The target is an HTH merR-type domain-containing protein from Lentilactobacillus.

Target sequence: MKLTLNETAARFNVTPAVIDDYIKNGLVPSRTDATAVADFDETDMYWMDMVHCFIENGSSIDDVKQLIKHCNI

Starting nanobody, numbered sequentially along the chain: QVQLQESGGGLVQAGGSLRLSCAASGRTDGINVMGWFRQAPGKEREFVAAIFYRPGKINYADSVKGRFTISRDNAKNTVYLQMNSLKPEDTAVYYCAAVVHRPGQPSELYWGQGTQVTVSS

Predicted complex (target, then binder):
């Protein structure tokens, strides 16, 4: 059901620091608490997966922020 | 696989309008985002507009908000970009992008070949 930070990082084949950076930069709309870096649910994984896709394809943090702004669910 | 085909680019005077189209074909049942990026000569590709099929949200880059409108034909997996009040700085190759998400699999990002938009002063 819910994944740890380490499990989440493993799923995307990145370090936990990368996942932490996504959250701290506001790139996970379903995660409003930037200090909560555990217990990732399916909605969190959806947004991380999408954001990761764009970042790995060369999009900047600012571009991704504009892409996902106002997608608070 | 998903294939994306853009059309509608061209040469237009400043203040003019163009409408871009992007048709998705192939295994389109997993598409959950379609949108437009652009790349001007010597610059990095940048976000323009996107439509999220779930939850049906539309977002624009600040530089085009109020001038560009993204829409879709739900039955055809086709998105349109209506570009009004065009400026020379809108000159770029415009790329269609689609994100496919299927449960239990990583999301996949697909790009079209690009269509040139040139805005002369």
């Amino acid at each position: 059901m819910k994944l740890t930070l380490n499990e989440t990082a493993a799923r995307f084949n990145v370090t936990p620091a990368v996942i932490d950076d996504y959250i701290k930069n506001g790139l996970v709309p379903s995660r409003t608490d930037a200090t909560a870096v555990a217990d990732f649910d399916e909605t969190d994984m959806y947004w991380m997966d999408m954001v990761h896709c764009f970042i790995e394809n060369g999009s900047s943090i600012d571009d991704v922020k504009q892409l996902i702004k106002h997608c608070n669910i | 696989q998903v294939q994306l085909q853009e059309s509608g680019g061209g040469l237009v005077q400043a203040g003019g309008s163009l409408r871009l189209s992007c048709a998705a074909s192939g295994r389109t049942d997993g598409i959950n985002v379609m949108g437009w990026f652009r790349q001007a000569p010597g610059k990095e590709r940048e976000f323009v507009a996107a439509i999220f099929y779930r939850p049906g949200k539309i977002n624009y880059a600040d530089s085009v908000k109020g001038r560009f409108t993204i829409s879709r034909d739900n039955a055809k997996n086709t998105v349109y970009l209506q570009m009004n009040s065009l400026k020379p700085e809108d000159t770029a190759v415009y790329y269609c992008a689609a994100v496919v998400h299927r449960p239990g699999q990583p999301s996949e990002l697909y790009w079209g070949q690009g269509t040139q938009v040139t805005v002369s002063s």

All structures and outcomes described here are computed, and none has been confirmed by experiment.

## Step 1: V99N and L109M

For the V99N/L109M variant, the predicted strength of binding shrinks sharply. In the starting design, which serves as the template, both CDR3 residues rest against target F54, and L109 also reaches target N57. The variant has no reliable modelled pose. A polar amide or a more flexible methionine might fit this aromatic surface less well, but the pair cannot show which mutation is responsible.

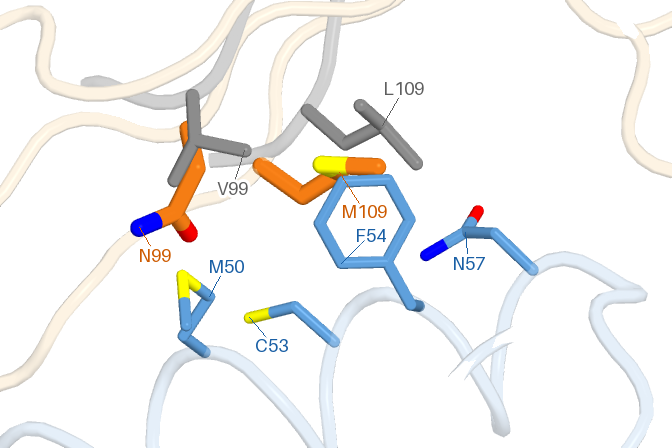
V99N and L109M near target M50, C53, F54 and N57, with old side chains in gray, new ones in orange and target residues in blue. These views use one predicted model apiece and draw its polar contacts as dashes; some don't hold up in repeat predictions, and the text doesn't count them.

## Step 2: H101Y and E108Q

H101Y with E108Q counts as neutral for predicted binding. In CDR3, H101 hydrogen-bonds to target D49, whereas the tyrosine leans on target Y46, so one contact may compensate for the other. Position 108 only grazes target C53, with or without its charge. The template stays unchanged.

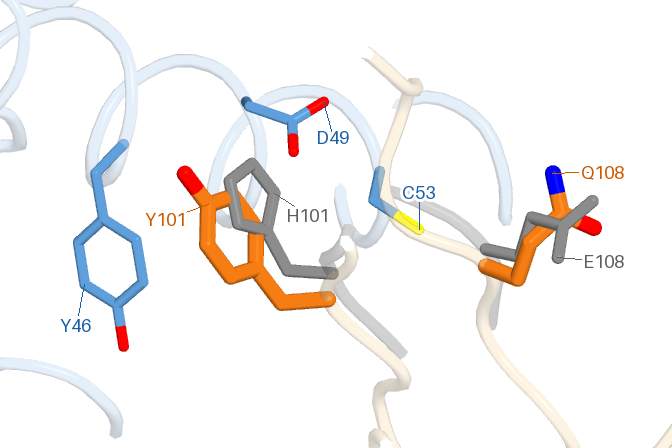
H101Y and E108Q beside target Y46, D49 and C53.

## Step 3: F52K and Q105D

The predicted effect of F52K with Q105D is strongly unfavorable. F52, in CDR2, sits among target W47, M50, L67, I68 and C71, while Q105, in CDR3, just brushes target D49. The variant cannot be placed with confidence. Either mutation could be costly, since lysine brings a charge into a hydrophobic patch and aspartate brings one acid near another.

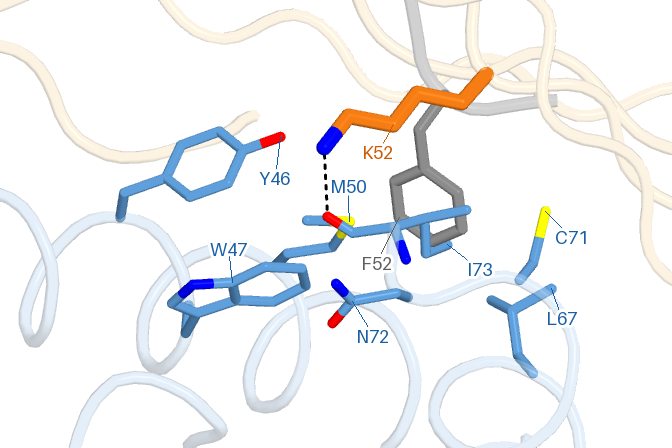
F52K among target residues including W47, M50, L67 and C71.

## Step 4: N32K and S107L

Together, N32K and S107L make predicted binding much weaker. N32, in CDR1, lies against target Y46 and hydrogen-bonds to it. S107, in CDR3, bonds to target D49 through both backbone and side chain. No dependable pose emerges for the variant. Leucine cannot replace the serine hydroxyl, which is a plausible cause, although the lysine may contribute.

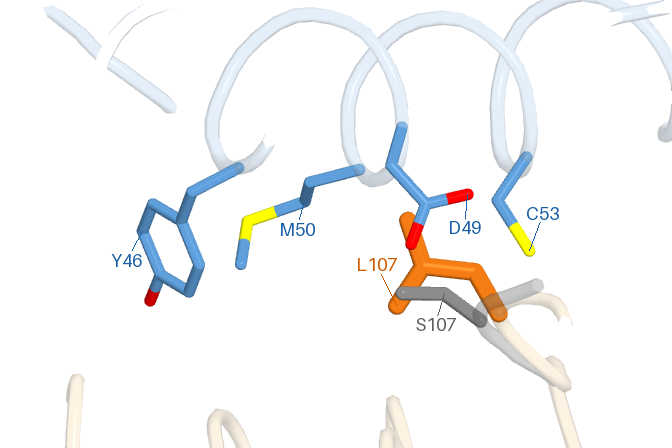
S107L laid onto the template's pose, near target Y46, D49, M50 and C53.

## Step 5: N32R and K57S

With N32R and K57S, the predicted strength of binding persists. R32 gives up the hydrogen bond to target Y46, but lies along Y46 and M50 and forms a salt bridge with D49. Binder V33 and V99 also pick up contacts. In CDR2, the short S57 loses the lysine's bond to the backbone of target H70 and most of its contact with H70 and C71. Gains and losses may cancel, and the template is retained.

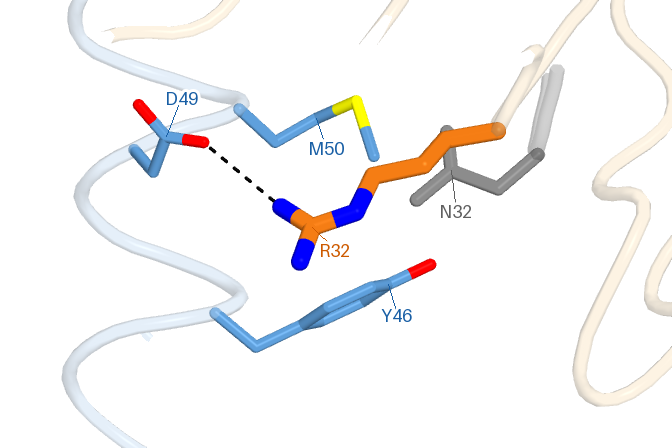
N32R with target Y46, D49 and M50.

## Step 6: P106A and L109I

P106A with L109I is a heavy loser for predicted binding. P106 has only marginal contact with target D49, while L109 covers target F54 and N57. The variant's pose is uncertain. Alanine could loosen CDR3, or isoleucine, which branches closer to the backbone, could fit poorly where leucine sits. Both pairs that alter L109 have fared badly, which casts suspicion on that position.

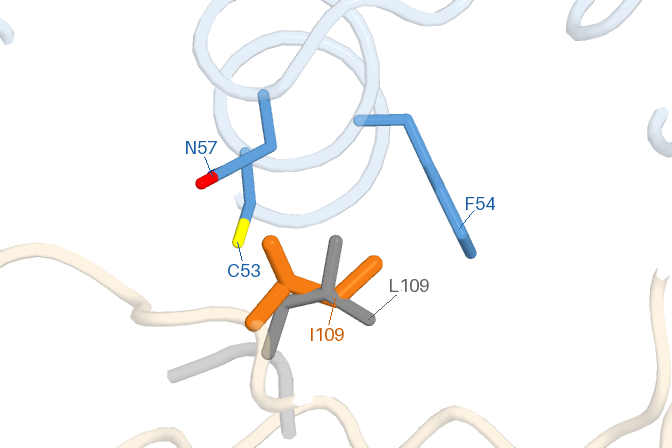
L109I next to target C53, F54 and N57.

## Step 7: K57Q and P106V

The predicted effect of K57Q with P106V is neutral, and neither is kept. Q57 loses the hydrogen bond to target H70 but still rests on H70 and C71. V106 skims target D49 as the proline does, and binder V99 gains contact with target M50. Neither the lysine's charge nor the proline's ring appears essential.

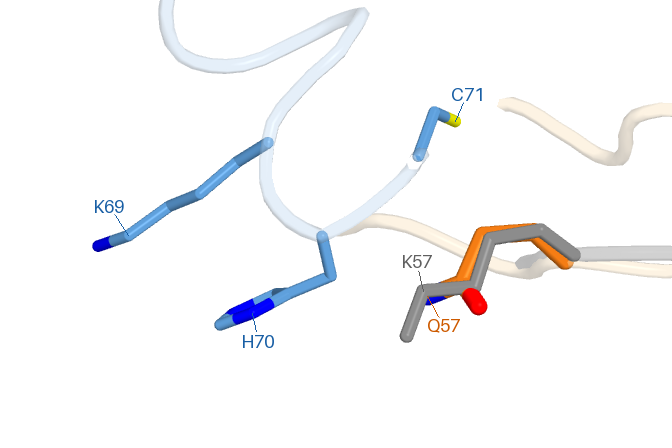
K57Q alongside target K69, H70 and C71.

## Step 8: P55I

P55I makes predicted binding stronger. The CDR2 proline has no consistent contact with the target, whereas isoleucine settles against target Y46 and W47. A branched hydrocarbon suits these aromatic rings, and covering them probably explains the gain. It comes despite lost packing of binder F47, K57 and N59 against target D63, H70 and L67, respectively. The P55I variant becomes the template.

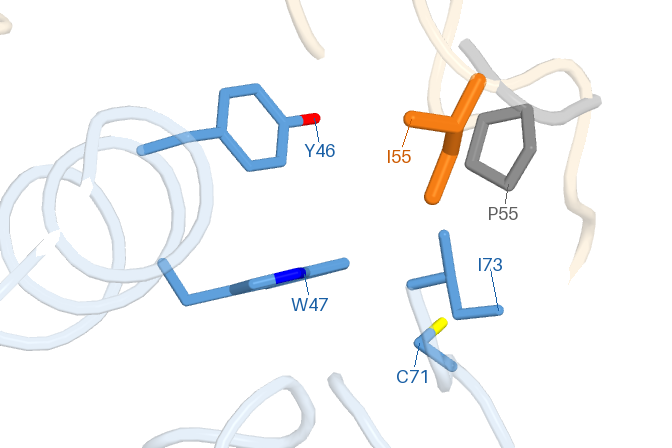
P55I with target Y46, W47, C71 and I73.

## Step 9: E108W

For the E108W variant, the predicted strength of binding shrinks. The glutamate scarcely meets target C53, and the tryptophan variant has no well-defined pose. The old contact is too slight to explain the loss. The large ring may crowd the interface or disturb CDR3.

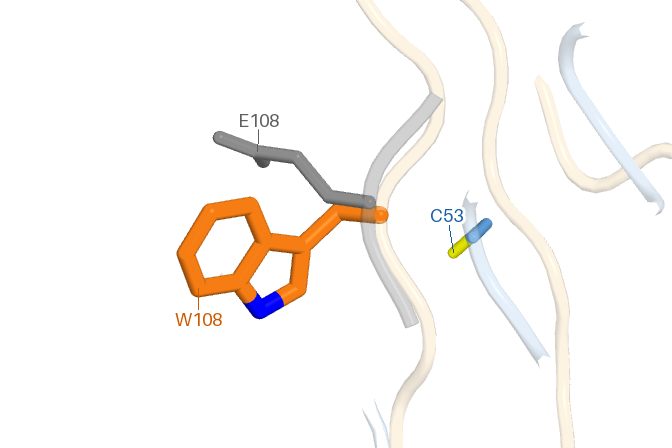
E108W near target C53.

## Step 10: N59D and L109F

N59D with L109F loses heavily in predicted binding. N59, in CDR2, hydrogen-bonds to the backbone of target L67 and K69, and aspartate lacks its ability to donate such bonds. Phenylalanine, meanwhile, may be too bulky for the leucine's place against target F54 and N57. With no trustworthy pose for the variant, both explanations remain open.

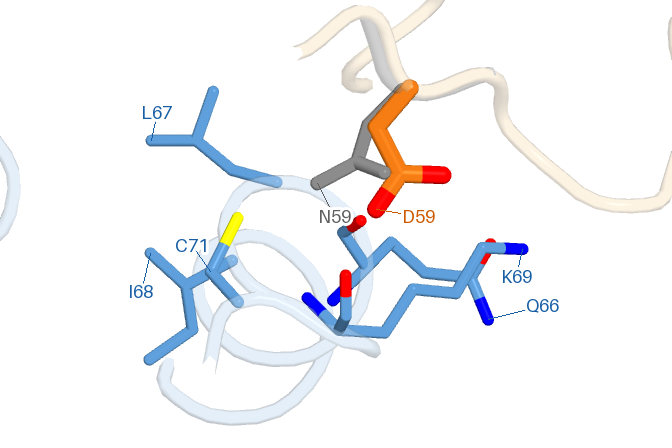
N59D laid onto the template's pose, beside target Q66, L67, I68, K69 and C71.

## Step 11: V99N and P106L

The predicted effect of V99N with P106L is favorable, and both enter the template. N99 keeps the valine's contact with target F54. L106 reaches target F12, a new hydrophobic partner. Binder R45, in the framework, gains a hydrogen bond to the backbone of target N57, while binder S107 loses its packing against target C53.

The F12 contact is an attractive explanation, given that the shorter valine in step 7 does not make it, but neither mutation is tested alone. The tolerance of N99 also points toward L109M as the problem in step 1, although the templates differ.

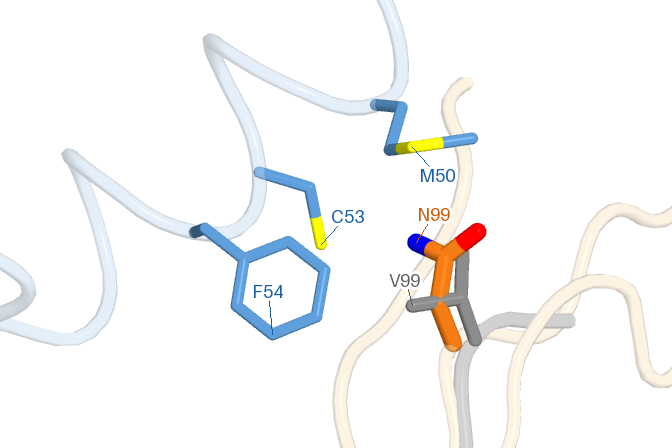
V99N against target M50, C53 and F54.

## Step 12: S107P and E108M

S107P and E108M together make predicted binding far weaker. P107 touches target D49 and C53 but makes neither of the serine's hydrogen bonds to D49, as expected of a residue with no hydroxyl or backbone NH. Binder L106 also loses target F12. M108 remains as peripheral as the glutamate, so the proline is the likelier cause.

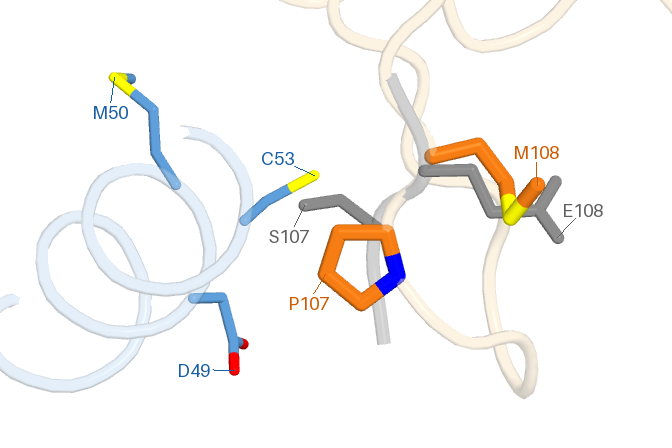
S107P and E108M near target D49, M50 and C53.

## Step 13: E108S

With E108S, the predicted strength of binding holds steady, and the template keeps its glutamate. Serine, too, makes only glancing contact with target C53. Position 108 seems to need neither charge nor length, although step 9 suggests a limit on bulk.

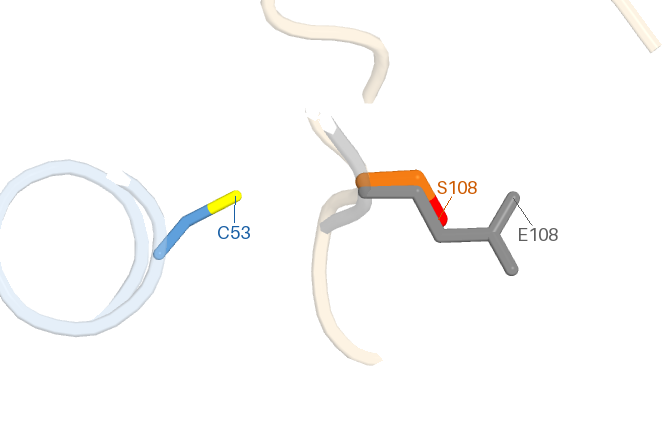
E108S beside target C53.

## Step 14: F52I and H101K

F52I with H101K is a winner for predicted binding and becomes the template. By this stage H101 hardly reaches target D49, whereas the longer, positively charged lysine lies against it and forms a salt bridge. I52 retains target W47 and L67 but gives up M50 and C71.

Elsewhere, binder F47 regains target D63, binder N59 packs against target L67 and K69, and binder I55 loses target Y46. The salt bridge may drive the gain, or the smaller residue at 52 may let the surfaces settle together. The pair does not separate these effects.

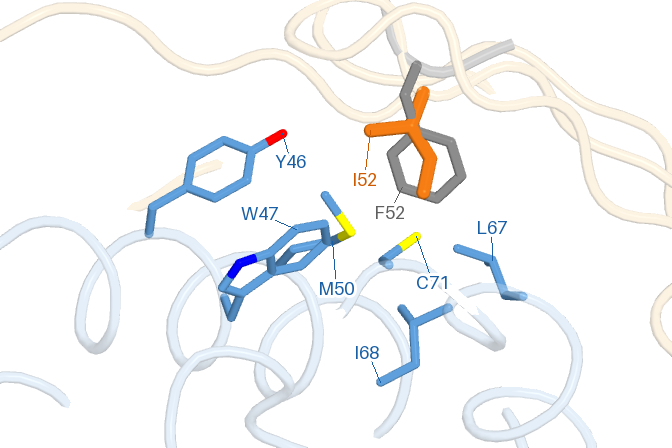
F52I among target Y46, W47, M50, L67, I68 and C71.

## Step 15: I55V

The predicted effect of I55V is neutral. In the template, I55 contacts target W47 and C71, while valine, one carbon smaller, keeps only W47. This suggests that covering the tryptophan matters more than reaching the cysteine. Isoleucine is retained.

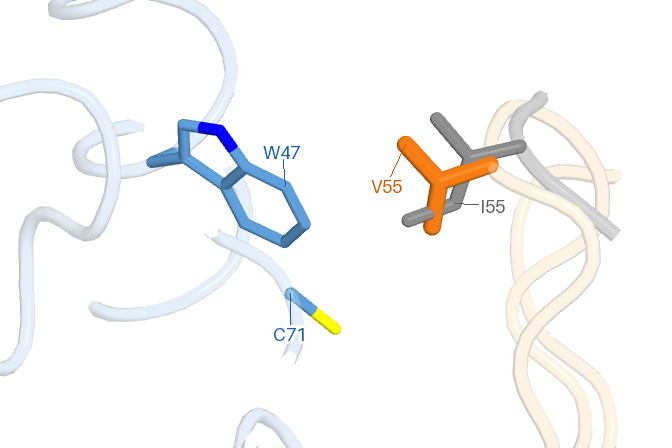
I55V with target W47 and C71.

## Step 16: V33P and R54N

V33P with R54N makes predicted binding much weaker. V33, in CDR1, rests on target M50, and R54, in CDR2, lies against target Y46. The variant gives no convincing pose. Proline could distort the backbone, and asparagine may be too short to replace the arginine's contact, but their shares of the loss are unknown.

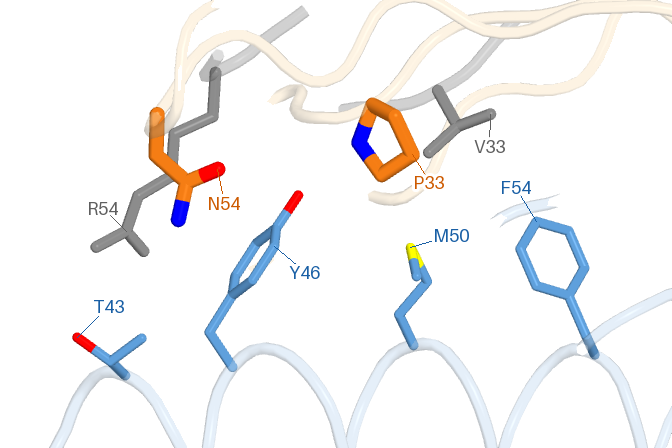
V33P and R54N near target T43, Y46, M50 and F54.

## Step 17: S107Y

For the S107Y variant, the predicted strength of binding falls steeply. The serine's two hydrogen bonds to target D49 are present in the template, but the variant cannot be reliably positioned. Tyrosine also has a hydroxyl, but carries it at the end of a large ring, probably too far out to serve. This single mutation shows that position 107 is sensitive, consistent with the leucine and proline pairs in steps 4 and 12.

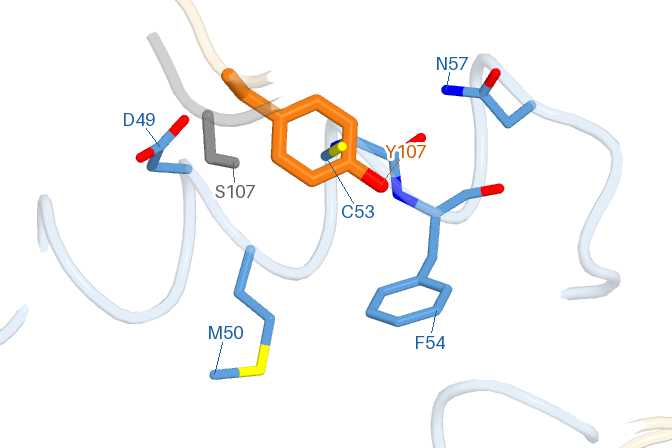
S107Y laid onto the template's pose, near target D49, M50, C53, F54 and N57.

## The final design

The best design is the template from step 14, carrying F52I, P55I, V99N, H101K and P106L. Its predicted binding is far better than that of the starting nanobody, and its interface is modelled with confidence.

Final sequence: QVQLQESGGGLVQAGGSLRLSCAASGRTDGINVMGWFRQAPGKEREFVAAIIYRIGKINYADSVKGRFTISRDNAKNTVYLQMNSLKPEDTAVYYCAANVKRPGQLSELYWGQGTQVTVSS

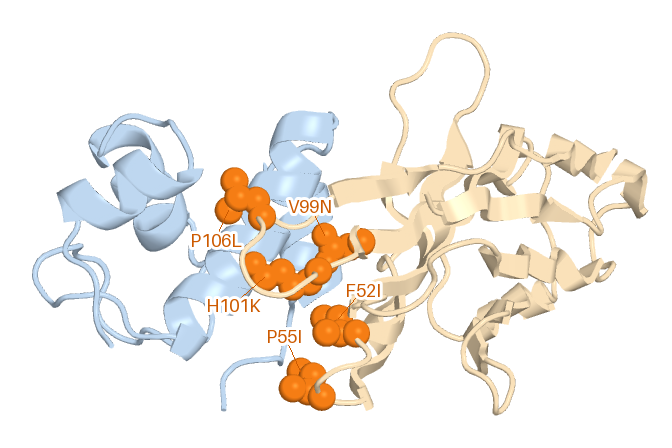
The final complex, with the target in pale blue, the binder in pale orange and the side chains that differ from the start as orange spheres.

## What the target wants

The predictions favor hydrophobic side chains against the target's helical surface. Isoleucine or valine at binder position 55 covers target W47, and P55I is the only gain traced to one mutation. Position 52 accommodates phenylalanine or isoleucine against target W47 and L67. Leucine at 106 reaches target F12, and leucine at 109 joins binder F37 and N99 on target F54. Binder N32, V33 and R54 cover target Y46 and M50.

At target D49, the predictions favor precise polar partners: a small serine at binder position 107 and a lysine at 101. Along target D63 to K69, the modelled interface relies on hydrogen bonds from binder F47, N59, Y60 and D62, all involving backbone atoms, and on a salt bridge from binder D62 to target K69. Binder positions 57 and 108 are more permissive.

The clearest things to avoid are replacing S107 and placing tryptophan at 108. Changing L109, putting a charge at 52, introducing aspartate at 59 or 105, and combining V33P with R54N also accompany large predicted losses, although that evidence comes only from paired mutations.